Target, a GldM (gliding motility-associated) N-terminal domain-containing protein from Bacteroidota: MDRTAHLFCLLIMISIAACKTPSSPDEKEYYDQILEKQNTLADAIFDLNRYLEHADTAGLQRAYNKTLDYAKNSLQEIEKIGDYQGDTILLKATLSLLKVYCEVLENEIQEMIAIVKKPGEISDADDARIMRLRKNIYKKLTQAEREFVKADHHFRNLYLGAYLSNEPDTTLFEELNDSVPATP

Starting minibinder, 65 residues: MTVEEMIKDVNETKLPGMNPEEIEDLMTVDGSEKLVNEEYPDASDEDKKKVIKAAMSLAQKRYFN

The site included a target helix bearing Phe46, Arg50 and Glu53, another bearing Met131, Arg134, Lys135 and Tyr138, and a stretch from Thr171 to Leu176. All structures and binding outcomes here were computed, not measured. Below, substituted residues are the binder's and their contact partners are the target's.

Trial 1 was P16Q+E24V+T28Q+F64V. Pro16 had no steady partner, Glu24 hydrogen-bonded to His6, Thr28 touched Phe8 and Glu53, and Phe64, in helix 4, lay against Met131, Arg134, Lys135 and Tyr138. Predicted affinity fell sharply. Val64 only grazed Lys135, and Val24 lost the hydrogen bond. Valine was probably too small to replace the ring, though no substitution was isolated.

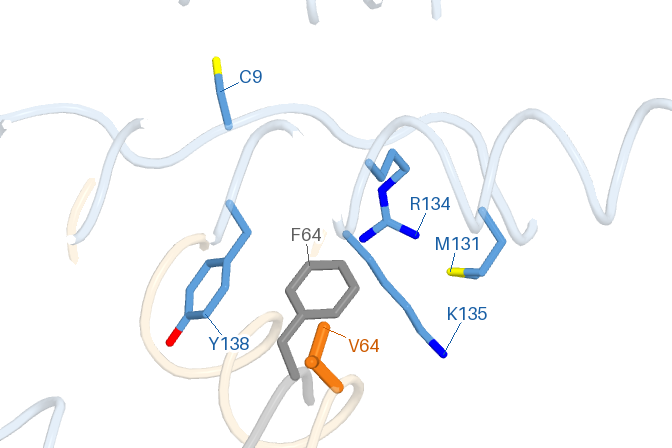
F64V, old side chain gray and new orange, with target Met131, Arg134, Lys135 and Tyr138 in blue. Each close-up shows one of several predicted models, with close polar atoms joined by dashes; the text goes by what most predictions agree on, which may be fewer bonds.

Trial 2 tried E12H+K61F. Glu12 sat near the like-charged Glu175, while Lys61 touched Tyr138 and Leu176 and hydrogen-bonded to target backbone. The pair was predicted to be tolerated, and the baseline stayed. His12 hydrogen-bonded to Glu175, but Phe61 lost Tyr138 and the backbone bonds, so gains and losses may have cancelled.

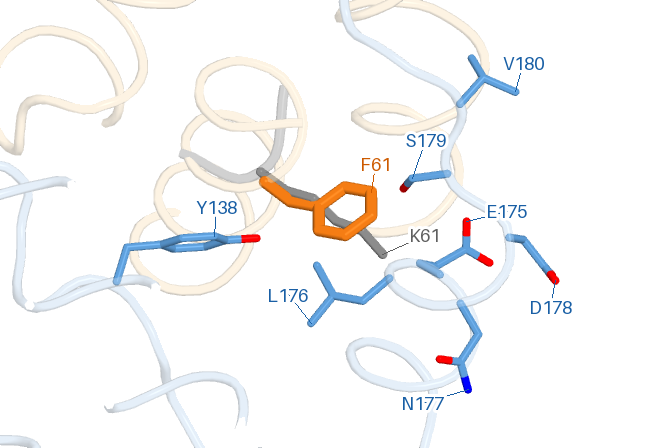
K61F with target Tyr138, Glu175, Leu176 and Ser179.

In trial 3, M27W+L58K+Y63S replaced residues resting on Cys9, on Glu175 and Leu176, and on Met131, respectively. The set was expected to hurt. The binder shifted, Trp27 reached Met131, Lys58 bonded to the backbone of Leu176, and Ser63 had no partner. Lost hydrophobic contact at 58 and 63 was a plausible cause.

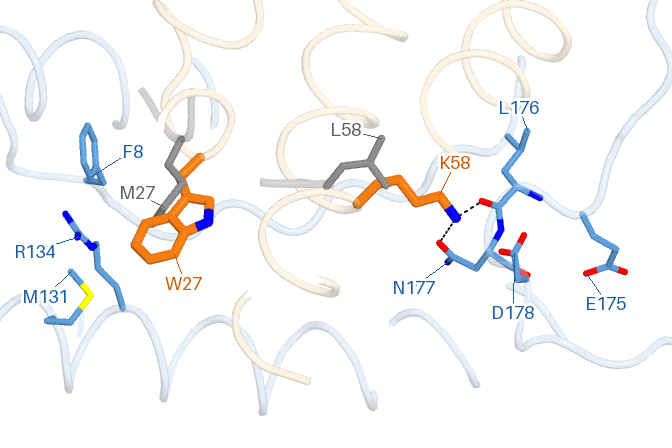
L58K and M27W with target Met131, Glu175 and Leu176.

Trial 4 combined M18K+M56K+L58Y+F64Y. Met18 had no partner, Met56 touched Phe46, and Leu58 and Phe64 held their starting contacts. By the model, this design was less likely to bind. In a shifted pose, Tyr58 hydrogen-bonded to Ser179, but Lys56 left Phe46 and Tyr64 lost Met131 and Arg134. The more polar side chains may have suited these surfaces poorly.

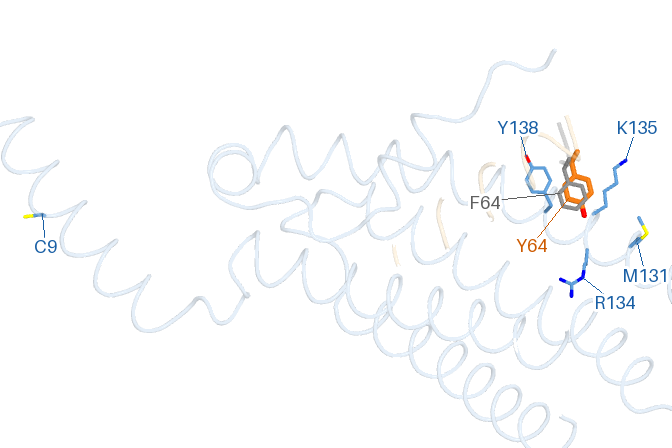
F64Y with target Met131, Arg134, Lys135 and Tyr138.

Trial 5 was V3Y+V29R. Val3 made no steady contact, while Val29, in helix 3, touched Phe46 and Glu53. Predicted affinity hardly moved, and the baseline stayed. Arg29 kept Phe46 and formed a salt bridge with Asp47, a gain perhaps offset by repulsion from nearby Arg50.

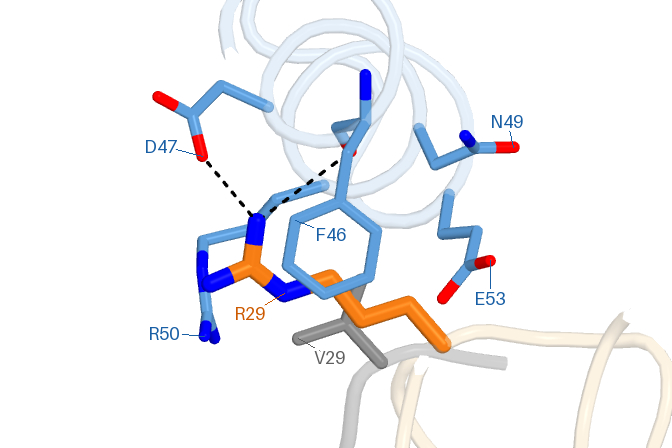
V29R with target Phe46, Asp47, Arg50 and Glu53.

Trial 6, Q60M+K61E, changed helix 4 where Gln60 touched Cys9 and Tyr138, and Lys61 touched Tyr138 and Leu176. Predicted affinity rose, making this the baseline. The pose moved, with Met60 against Tyr138 and Glu61 only brushing it. Methionine may have suited the aromatic ring better than a polar amide, but the contacts did not clearly explain the gain.

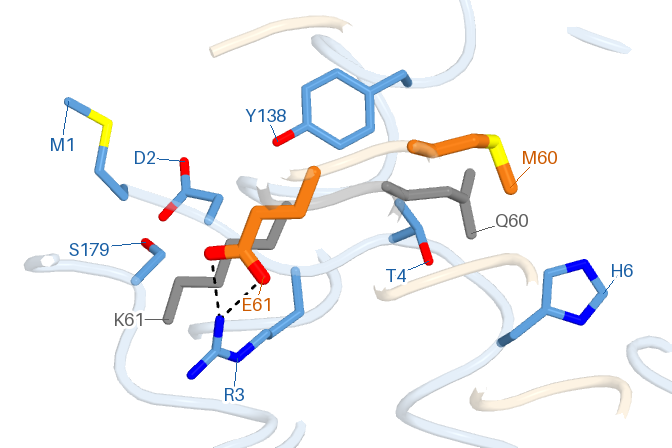
K61E and Q60M with target Tyr138 and Ser179.

Trial 7 made V29I+K53M+A54G. In the new baseline, Val29 touched Phe46, Asn49, Arg50 and Glu53, Lys53 touched Phe46 and paired with Asp43, and Ala54 had no steady partner. The set was predicted to be advantageous and was carried forward. The binder shifted again, Ile29 and Met53 both lay on Phe46, and Gly54 grazed Leu172. A more hydrophobic cover for Phe46 may have outweighed the lost salt bridge.

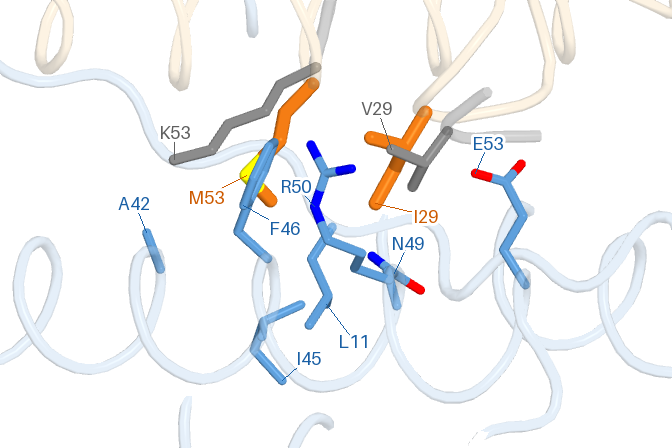
V29I and K53M with target Phe46, Asn49, Arg50 and Glu53.

In trial 8, E4D+D30E+Y63E, the outgoing Glu4 skimmed Thr170 and Ser15 to Ala17, Asp30 bonded to Glu53 and His54, and Tyr63 touched Met131. Predicted affinity fell. Asp4 sat near the like-charged Asp169, Glu30 lost His54, and Glu63 lost Met131. Any of these could have been responsible.

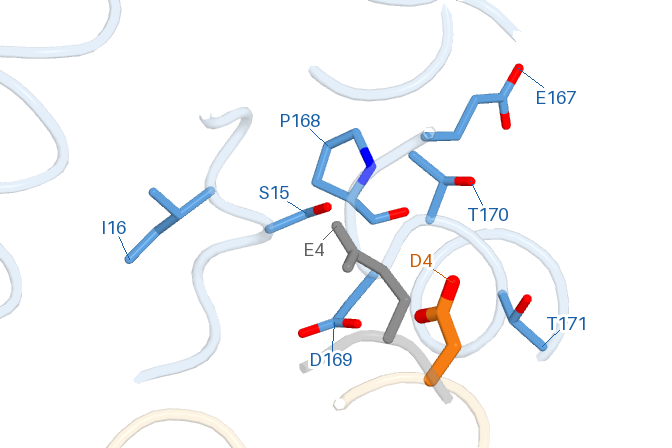
E4D with target Asp169, Thr170 and Thr171.

Trial 9 was I52T+E61D. Ile52 rested on Phe46, and Glu61 now touched Tyr138 and Leu176. The model found binding about equally likely, so the baseline stayed. Thr52 still reached Phe46 and Asp61 hydrogen-bonded to Tyr138, suggesting that the shorter side chains preserved enough contact.

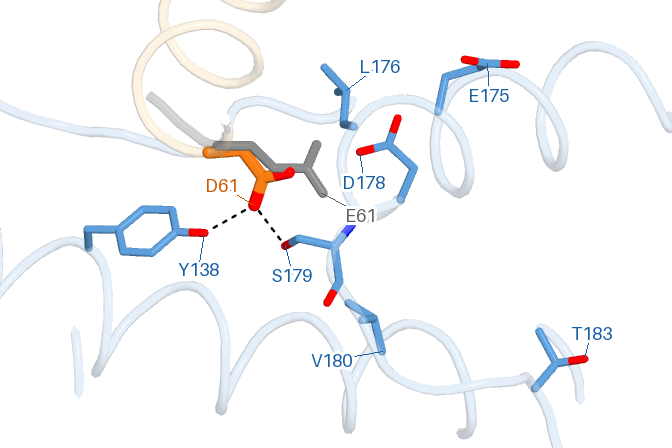
E61D with target Tyr138, Leu176 and Ser179.

Trial 10 brought D30E+L58F+Y63H+F64I. Asp30 bonded to Glu53 and His54, Leu58 touched Leu176, and Tyr63 and Phe64 shared Met131. This combination was predicted to be damaging. With the binder displaced, Glu30 lost His54, Phe58 had no partner, His63 made only glancing contacts, and Ile64 kept just Lys135 and Tyr138. Hydrophobicity alone seemed insufficient at 58 and 64.

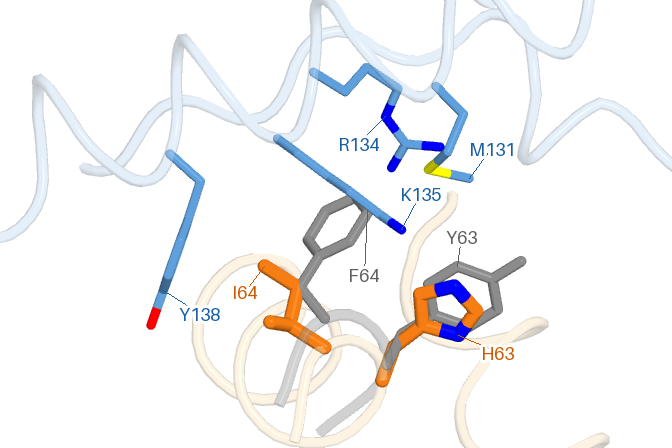
F64I and Y63H with target Met131, Arg134, Lys135 and Tyr138.

Trial 11 tried E33W+E61H+F64Y. Glu33 formed a salt bridge with Arg50, Glu61 touched Tyr138 and Leu176, and Phe64 spanned Met131 to Tyr138. Predicted affinity dropped steeply. His61 hydrogen-bonded to Tyr138, but Trp33 found no partner and Tyr64 again lost Met131 and Arg134. Removing the salt bridge probably compounded that loss.

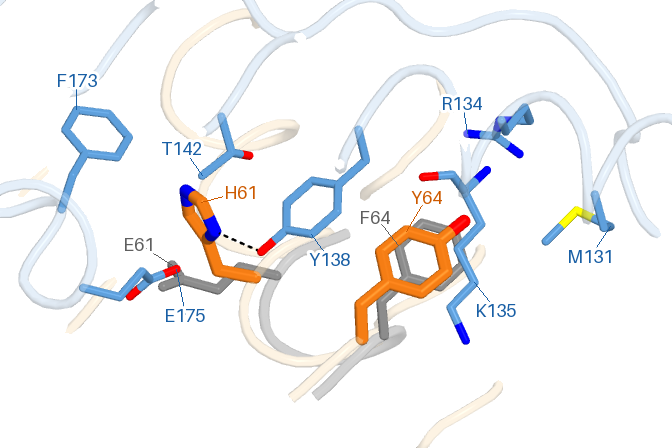
E61H and F64Y with target Met131, Arg134, Lys135 and Tyr138.

For trial 12, E4L+I52V+F64H, the old residues were the lightly engaged Glu4, Ile52 on Phe46, and Phe64 across Met131 to Tyr138. The design was much less likely to bind, by the model. Leu4 had no partner, Val52 kept Phe46, and His64 retained only Lys135. Since threonine at 52 had been tolerated, the smaller, more polar ring at 64 was the likelier cause.

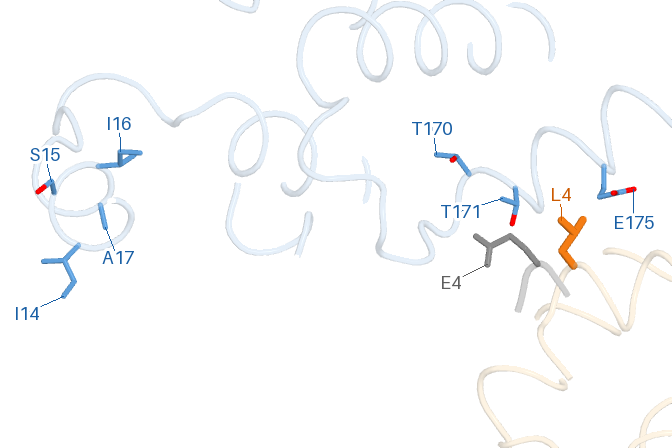
E4L with target Ser15, Ile16, Ala17 and Thr170.

Trial 13 was I29N+E61L. Ile29 lay against Phe46, Asn49 and Arg50, and Glu61 against Tyr138 and Leu176. The pair was expected to hurt badly. The pose shifted, Asn29 kept its neighbours and hydrogen-bonded to Asn49, and Leu61 only skimmed Tyr138. The contacts did not explain so large a drop, though a short amide may have covered Phe46 less well than valine, isoleucine or arginine's long stem.

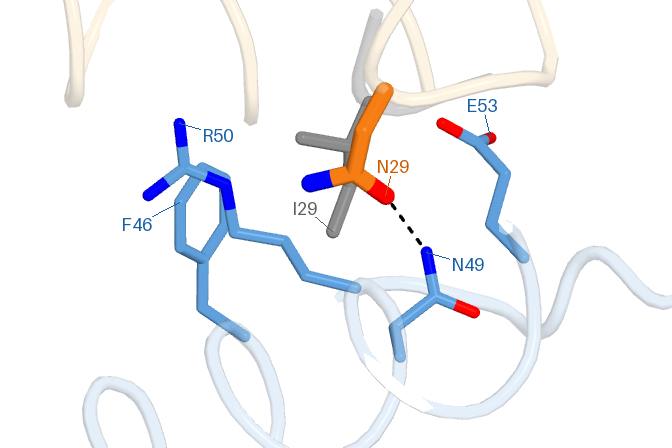
I29N with target Phe46, Asn49, Arg50 and Glu53.

Trial 14 combined E4A+E24P+M27L+L58I. Glu4 was lightly engaged, Glu24 brushed Met131, Met27 made a backbone hydrogen bond with Arg134, and Leu58 touched Leu176. Predicted affinity declined. Ala4 grazed Leu172 and Leu27 kept the bond, but Pro24 and Ile58 had no partners. Proline may have disturbed helix 2, and losing Leu176 may also have mattered.

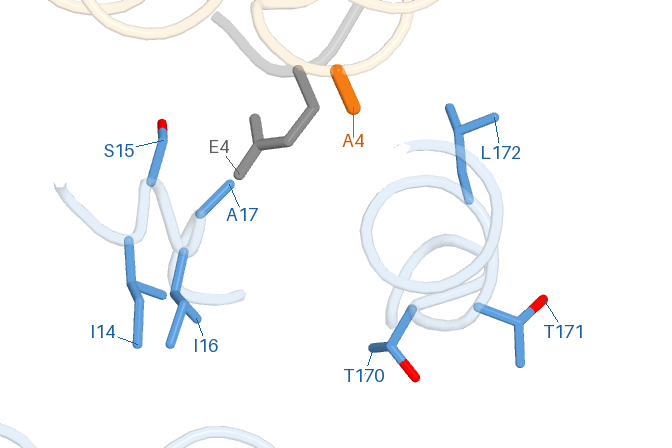
E4A with target Thr170, Thr171 and Leu172.

Trial 15 made V10I+S57F+E61K+N65D. Val10 had no partner, Ser57 touched Ile12, Glu61 touched Tyr138 and Leu176, and Asn65 brushed Tyr138. The set was expected to help and became the baseline. Phe57 reached Tyr138, Leu172, Glu175 and Leu176, the restored Lys61 formed a salt bridge with Glu175, and Asp65 hydrogen-bonded to Tyr138. Ile10 still had no partner. The ring plausibly bridged two parts of the site, though its contribution was not isolated.

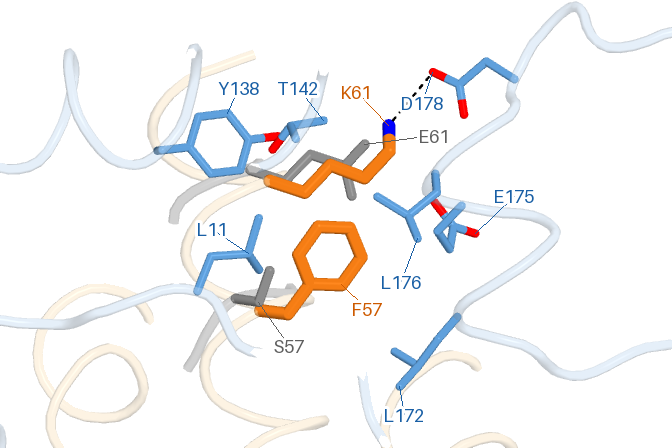
S57F and E61K with target Tyr138, Leu172, Glu175 and Leu176.

That design was the best overall, with a confidently modelled interface and far better predicted binding than the start. It carried V10I+V29I+K53M+A54G+S57F+Q60M+N65D.

Final sequence: MTVEEMIKDINETKLPGMNPEEIEDLMTIDGSEKLVNEEYPDASDEDKKKVIMGAMFLAMKRYFD

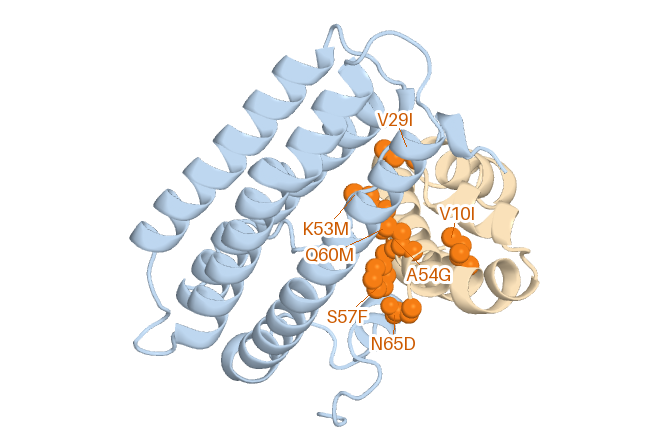
The final complex, target pale blue and binder pale orange, with side chains that differ from the start as orange spheres.

The predictions favored hydrophobic cover of target Phe46 by binder Ile29, Ile52 and Met53, and of target Tyr138 by binder Phe57, Met60 and Phe64, with Phe57 and Leu58 also reaching target Leu172. Around these, they favored polar pairs: binder Asp30 with target His54, Glu33 with Arg50, Lys49 with Asp43, Lys61 with Glu175, and Asp65 with Tyr138. Binder position 61 was flexible, as both charges appeared in designs predicted to improve.

The predictions argued most consistently against replacing binder Phe64, since even tyrosine lost target Met131 and Arg134. Designs that replaced binder Leu58, Tyr63, Glu4 or Asp30 also fared worse, as did those with a short amide at 29 or no acid at 33. Every trial changed several residues, so these preferences remain inferences.